Recognition of a helix and strand surface on cytidine deaminase by a nanobody

A surface that mixes small nonpolar side chains with charged ones poses a problem for a binder, which must cover the former without stranding the latter away from water or a partner. This site on an Actinomycetota cytidine deaminase was of that kind, formed from two helices and a β-strand. All structures and binding effects described here were computed, and none was measured.

The target sequence was: MSIDWEALRVAAREAMTHAYAPYSKFPVGAAALVDDGRIVTGCNVENASYGLGLCAECGLVSALHASGGGRLVAFTCVDGHGELLMPCGRCRQLLFEHGGRDLLVETPDGPMRMDGFLPFAFGPDDLSR

The starting nanobody was: EVQLVESGGGLVQPGGSLRLSCAASGFTLSENKFAWFRQAPGKEREFVAESPRGRPAKYGASVVGRFTMSRDDSKNTVYLQMNSLRAEDTAVYYCAALEEVFPGSFRLYWGQGTLVTVSS

Backbone model:
Amino acid sequence: MSIDWEALRVAAREAMTHAYAPYSKFPVGAAALVDDGRIVTGCNVENASYGLGLCAECGLVSALHASGGGRLVAFTCVDGHGELLMPCGRCRQLLFEHGGRDLLVETPDGPMRMDGFLPFAFGPDDLSR
Amino acid sequence: EVQLVESGGGLVQPGGSLRLSCAASGFTLSENKFAWFRQAPGKEREFVAESPRGRPAKYGASVVGRFTMSRDDSKNTVYLQMNSLRAEDTAVYYCAALEEVFPGSFRLYWGQGTLVTVSS
Repeated sequence: MSIDWEALRVAAREAMTHAYAPYSKFPVGAAALVDDGRIVTGCNVENASYGLGLCAECGLVSALHASGGGRLVAFTCVDGHGELLMPCGRCRQLLFEHGGRDLLVETPDGPMRMDGFLPFAFGPDDLSR
Repeated sequence: EVQLVESGGGLVQPGGSLRLSCAASGFTLSENKFAWFRQAPGKEREFVAESPRGRPAKYGASVVGRFTMSRDDSKNTVYLQMNSLRAEDTAVYYCAALEEVFPGSFRLYWGQGTLVTVSS
């Protein structure tokens, strides 16, 4: 099945309109395709204590499990101007947990596998030894 | 069951206008996000317009200033008004909807498409 990246970006922009970003003024929306056809989304939620901020990916993985679980197969993330954003390091690990090496992340140069963003990632298999 | 049915396509001369409709059933229009896409023969699907909840409509660069998206909640229908049409606007036009099935979780629905041909 081909990935409908434009439709994922539409969902990401919708999520972004709900962002709480009063400190940075930098709203972010994210969307991902689940292996059962759902699209899950999230937006960033800032905090005056900056270490407590939630990235869009946090809400996205929460929505994944709150709506029944599953595996992420494709991911995109946009800013307030509609430009693609790459996940930060923490969020790369978060996405890796729920999508694995094969998760496709949209980049300006086309889709890229998650293992290109987070080589040698720590994952569930490291805990089972 | 959610269904989206596009209508209003047809043959039109360059510089002309058409209004496309997308009638929705199986969910309420007012709380859901809609978008228009198009696909020309041999090309990938292209974004045309979207109506974010609570925000002005957003348009693709190739159509901004010429196309206007609107909605009529009483008829459960979204519209795409296409003005100043050009040959490159020839495509099958699709309506898409995101149904929120749980907070932050959506199902994507597509209509069957309506053909727009811009030719003299």

Residues are numbered sequentially along each chain, not by an antibody scheme. In the starting model, the nanobody's framework and CDR3 covered the nonpolar face of a target helix at A7, V10 and A11, while CDR1 and CDR2 met its charged R13 and E14. CDR3 also paired with the target strand at I39 and T41 and reached A66 and S67 on a second helix. Mutations were all in the nanobody, and each mutant was compared with its parent, the best design up to that point.

K33→R/G104→Q/S105→D/R107→E was predicted to destabilize the complex severely. In the parent, K33 of CDR1 formed a salt bridge with target E14. In CDR3, the G104 backbone hydrogen-bonded to target T41, S105 to target S67, and R107 to the backbone of target D36. The mutant could not be placed reliably, so its contacts were unknown. Added bulk and negative charge along the strand may have disturbed the pairing.

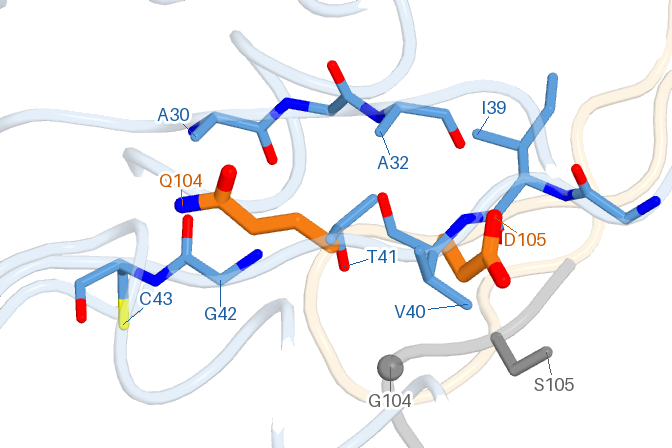
G104→Q and S105→D are laid onto the parent's pose near target R38 to C43, with old side chains in gray, new ones in orange and target residues in blue. In every panel, a dashed line is a polar contact in that particular model; some don't hold up in repeat predictions, and the text doesn't count them.

For K33→I/A57→T/F102→V/P103→L, affinity was expected to fall. Isoleucine could not keep the salt bridge of K33, and valine offered less surface than F102, which had rested on target A66 and S67. A57 in CDR2 had no lasting contact, and P103 in CDR3 only grazed target A63. No dependable binding geometry emerged to separate these effects.

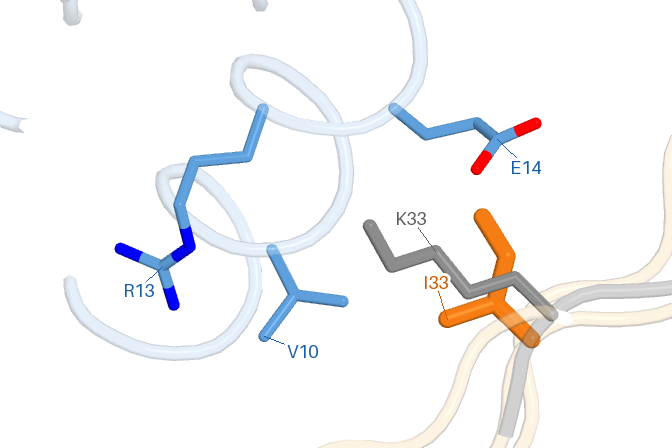
K33→I is shown beside target V10, R13 and E14.

R53→H/F102→I/S105→R/F106→Y was expected to reduce affinity sharply. R53 of CDR2 had paired with target E14 and hydrogen-bonded to target H18, a role for which the shorter, mostly neutral histidine is poorly equipped. The F106 backbone had paired with target I39, and arginine next door at 105 may have been too large for the serine's place. These were inferences, since the mutant's position remained uncertain.

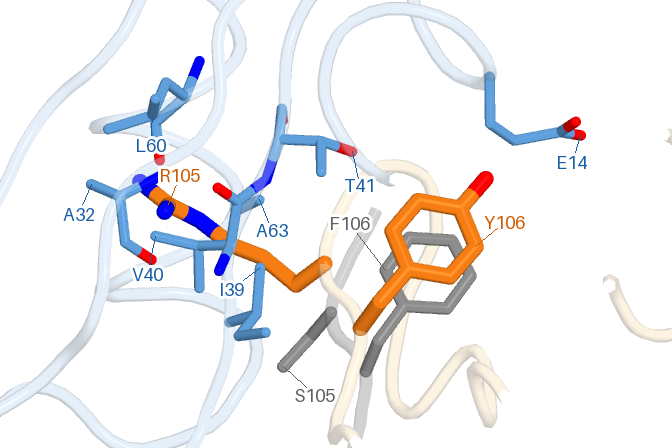
S105→R and F106→Y are laid onto the parent's pose near target I39, V40, T41 and A63.

A less stable complex was predicted for R55→G/L98→M/S105→T/F106→Y. Glycine removed the CDR2 side chain that had lain against target T17 and hydrogen-bonded to its backbone. The CDR3 changes were conservative, including methionine for the L98 that touched target A11. With no trustworthy model of the complex, the loss could not be assigned to either loop.

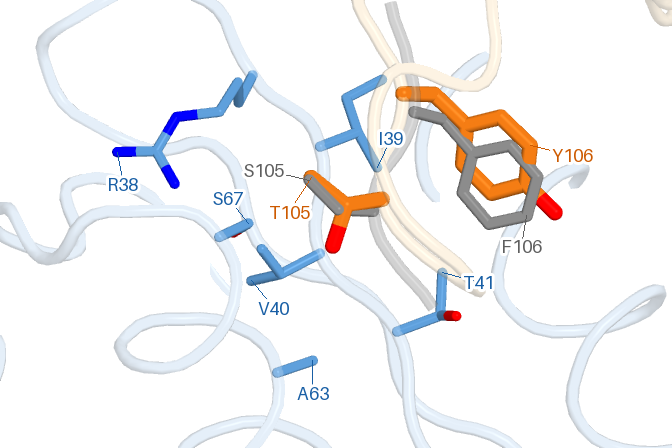
S105→T and F106→Y are shown with target R38 to T41, A63 and S67.

The mutant E50→P/R55→T/F102→L/L108→M was predicted to be strongly destabilizing. E50 of CDR2 had covered target V10 and formed a salt bridge with target R13, while L108 of CDR3 lay on target A7 and I39. Proline lacks both the charge and a backbone NH, so it could have cost the ion pair and distorted the nanobody's own strand, although the mutant's contacts were unresolved.

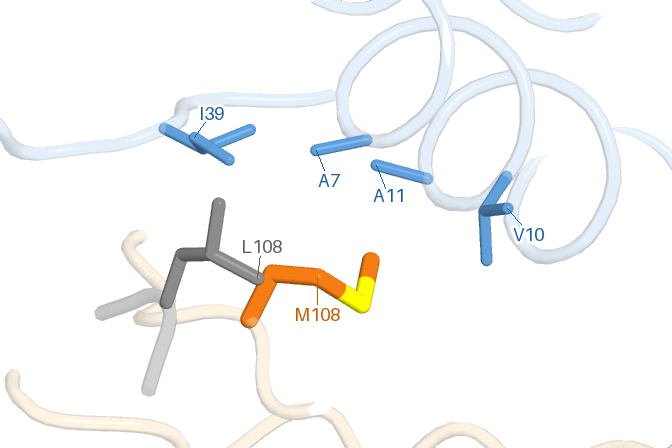
L108→M is shown among target A7, V10, A11 and I39.

With K33→Y/K58→E/F102→T/G104→I, a large drop in affinity was expected. K58 of CDR2 had sat near the like-charged target R13, so glutamate was a reasonable match in principle. However, the K33 salt bridge was forfeited, and a branched side chain replaced the glycine that lay against target T41. Crowding there was plausible, but no reliable arrangement was found to confirm it.

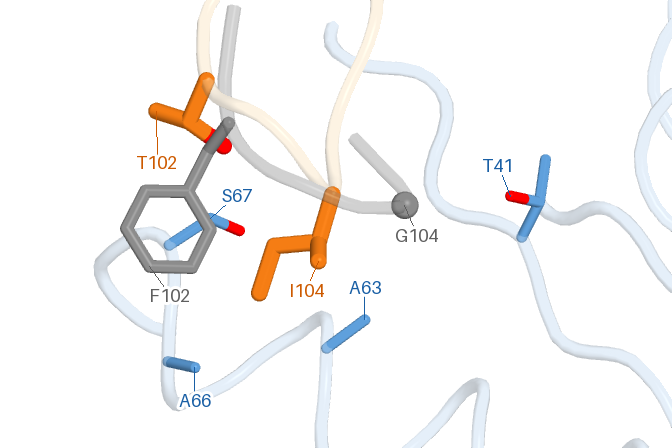
G104→I and F102→T are shown near target T41, A63, A66 and S67.

K33→I/K58→V/F102→V/S105→A was predicted to destabilize the complex. It removed the like charge near target R13, but also the charge that paired with target E14, the ring on target A66 and the hydroxyl that bonded to target S67. The small nonpolar replacements may have offered too little in return, though how they sat could not be established.

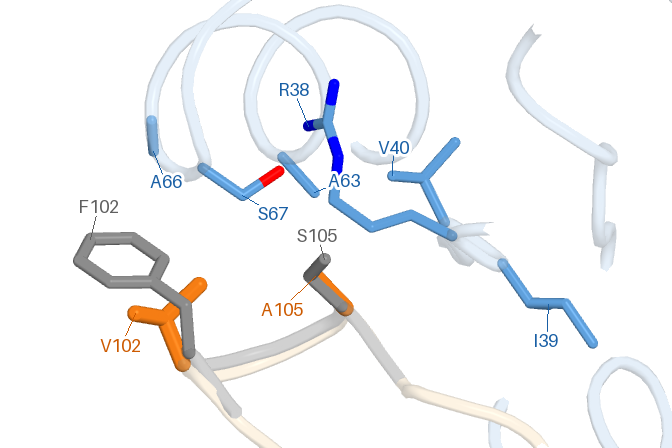
S105→A and F102→V are shown with target R38 to V40, A63, A66 and S67.

L98→F/S105→V/F106→Y was predicted to stabilize the complex greatly, and became the parent. F98 lay against target A7 and V10, where leucine had touched A11. V105 exchanged the serine's hydrogen bond for packing against target R38, V40 and S67. Y106 kept the backbone pairing with target I39 and the contact with T41. Since tyrosine added no contact and had also appeared in weaker mutants, better nonpolar fit at 98 and 105 was the likelier explanation, although neither was tested alone.

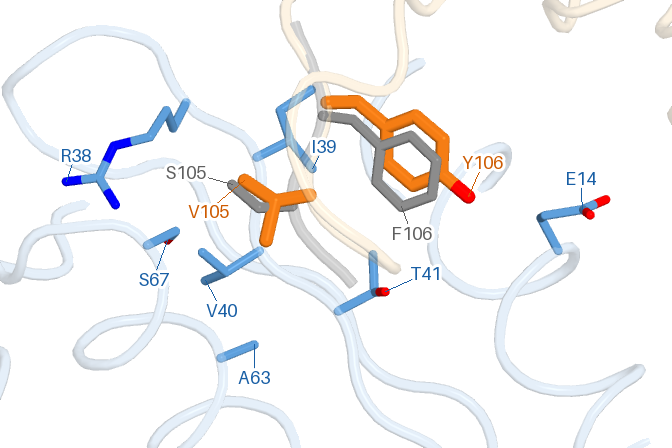
S105→V and F106→Y are shown with target R38 to T41, E14, A63 and S67.

Affinity was expected to be much reduced by R55→Q/F98→L/F102→E/G104→N. Q55 still touched target T17 but lost the salt bridge that R55 made to target E14 in this parent. L98 contacted target V10 and A11 instead of A7 and V10, and E102 kept target S67 but not A66. N104 preserved the backbone pairing and added a hydrogen bond to target T41, which evidently did not compensate. Elsewhere, L108 shifted from target I39 to A7, and R107 lost a salt bridge to target D36.

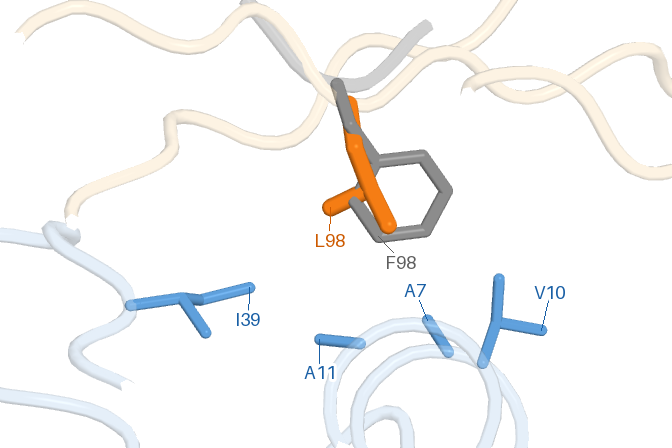
F98→L is shown against target A7, V10, A11 and I39.

G104→F/V105→F/Y106→I was predicted to cause a major loss of stability. These consecutive residues had formed the segment that paired with target I39 and T41 and packed on V40. The mutant had no well-defined placement, but two new aromatic rings probably demanded more room than such close backbone pairing allowed.

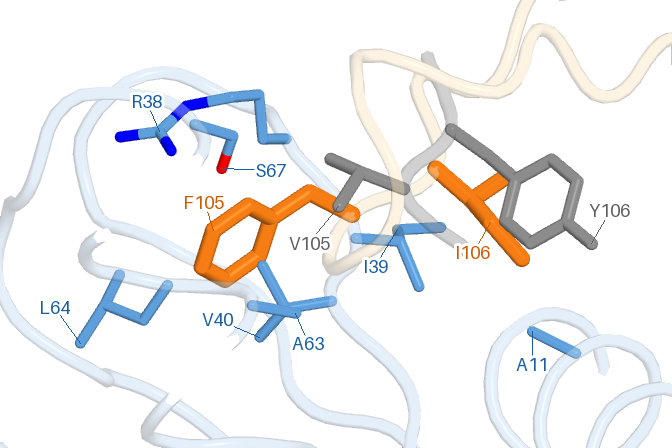
V105→F and Y106→I are laid onto the parent's pose near target R38 to V40, A63, L64 and S67.

L29→F/K33→I/K58→I/R107→Q was expected to enhance affinity and was carried forward. Position 29 in CDR1 stayed out of the interface. I33 packed on target E14 without the lysine's salt bridge or its contact with V10, and I58 brushed target R13. Q107 only skimmed target G37 and R38, giving up the bonds to D36 but removing a positive charge beside R38. Relief of that repulsion may have helped, yet the contacts did not fully explain the gain, especially as framework R45 also lost its salt bridge to target D4. K33→I had appeared in weaker mutants too, a reminder that a group's outcome does not judge each member.

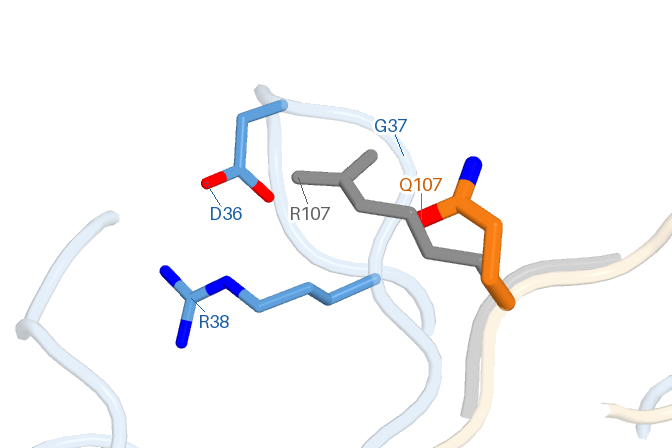
R107→Q is shown beside target D36, G37 and R38.

P52→K/I58→V/F102→V/V105→A was predicted to lower the stability of the complex. In CDR2, K52 gained packing and a salt bridge at target E14, which proline had scarcely reached, and R55 gained a hydrogen bond to target T17. V58 remained marginal. Against this, V102 lost target A66, and A105 made only glancing contacts where valine had packed on target R38, V40 and S67. The loosened CDR3 packing probably outweighed the new ion pair.

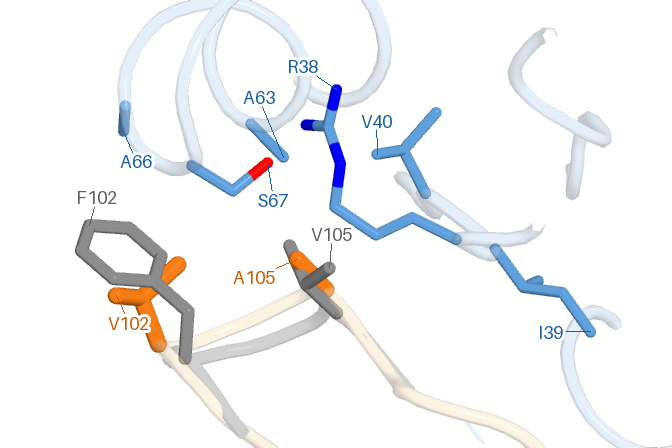
V105→A and F102→V are shown with target R38 to V40, A63, A66 and S67.

A steep decline in affinity was expected for F98→L/V105→I/L108→T. In the parent, F98 spanned target A7, V10 and I39, and L108 also rested on I39. Shrinking both may have opened this nonpolar cluster, while isoleucine may have overfilled the space at 105. The mutant's geometry was too uncertain to distinguish these possibilities.

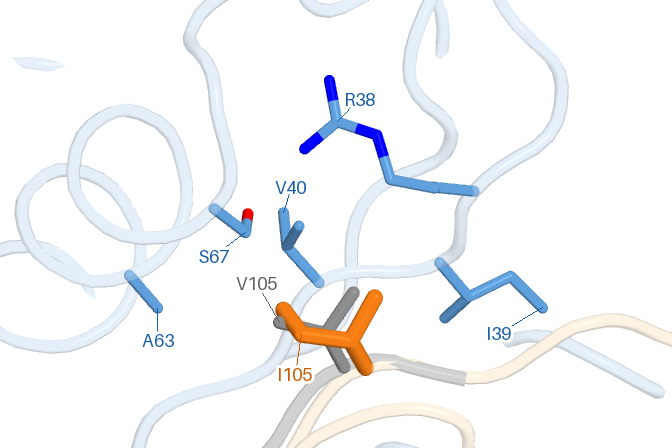
V105→I is shown near target R38 to V40, A63 and S67.

E50→N/R53→N/I58→Y/Y106→L was expected to reduce affinity. N50 stayed on target V10 but replaced the salt bridge to R13 with hydrogen bonds to R13 and E14, and N53 lost the arginine's salt bridge to E14. Y58 packed on target R13. L106 retained the backbone pairing with target I39 but touched A11 instead of T41. The loss of charge pairing in CDR2 was a plausible cause, even though R45 regained target D4 and P52 moved against target E14.

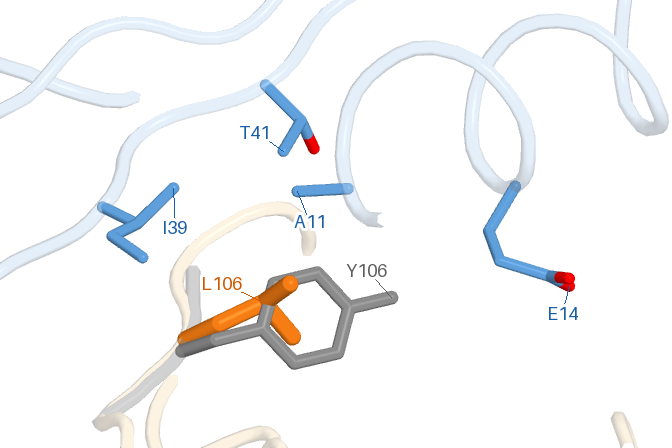
Y106→L is shown with target A11, E14, I39 and T41.

N32→A/F34→M/P52→K/F102→Q was predicted to stabilize the complex and was retained. Neither CDR1 position, 32 or 34, contacted the target steadily before or after. K52 again packed on target E14 and formed a salt bridge with it, and R55 again hydrogen-bonded to target T17. Q102 kept target S67 but lost A66. The earlier K52 mutant had made the same exchanges and fared worse, so the comparison suggested that keeping V105 mattered, although other mutations also differed.

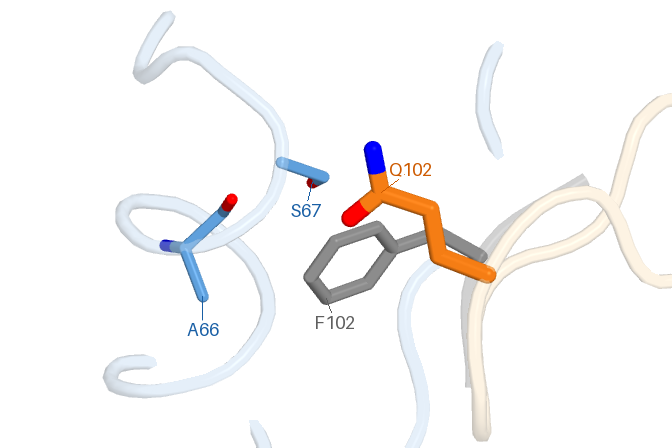
F102→Q is shown beside target A66 and S67.

This mutant was the best design overall, with a confidently modelled interface and a predicted affinity far above that of the starting nanobody. It combined L98→F/S105→V/F106→Y, L29→F/K33→I/K58→I/R107→Q and N32→A/F34→M/P52→K/F102→Q.

Its sequence was: EVQLVESGGGLVQPGGSLRLSCAASGFTFSEAIMAWFRQAPGKEREFVAESKRGRPAIYGASVVGRFTMSRDDSKNTVYLQMNSLRAEDTAVYYCAAFEEVQPGVYQLYWGQGTLVTVSS

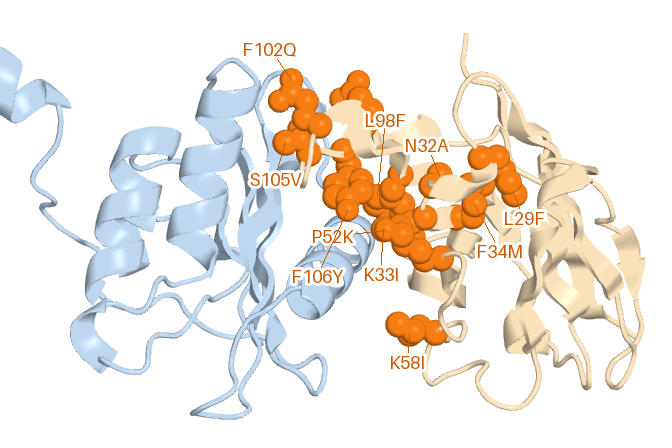
The whole final complex is shown with the target in pale blue, the nanobody in pale orange and the side chains that differ from the start as orange spheres.

Taken together, the predictions favored a binder that covered target E6, A7 and V10 with aromatic side chains, supplied by F37, F47 and F98, and kept a leucine at 108 against target I39. Along the target strand they favored backbone pairing with I39 and T41, using glycine at 104, valine at 105 and an aromatic residue at 106. Around this core they favored complementary charges: E50 for target R13, K52 and R55 for target E14, and R45, beside W110, for target D4. Neutral residues were accommodated at 33, 58 and 107, and position 102 did not need a ring. The changes to avoid, all seen only in combination, were adding a side chain at 104, making 105 smaller or larger than valine, shrinking 98 or 108, and removing the charges with which CDR2 met target R13 and E14.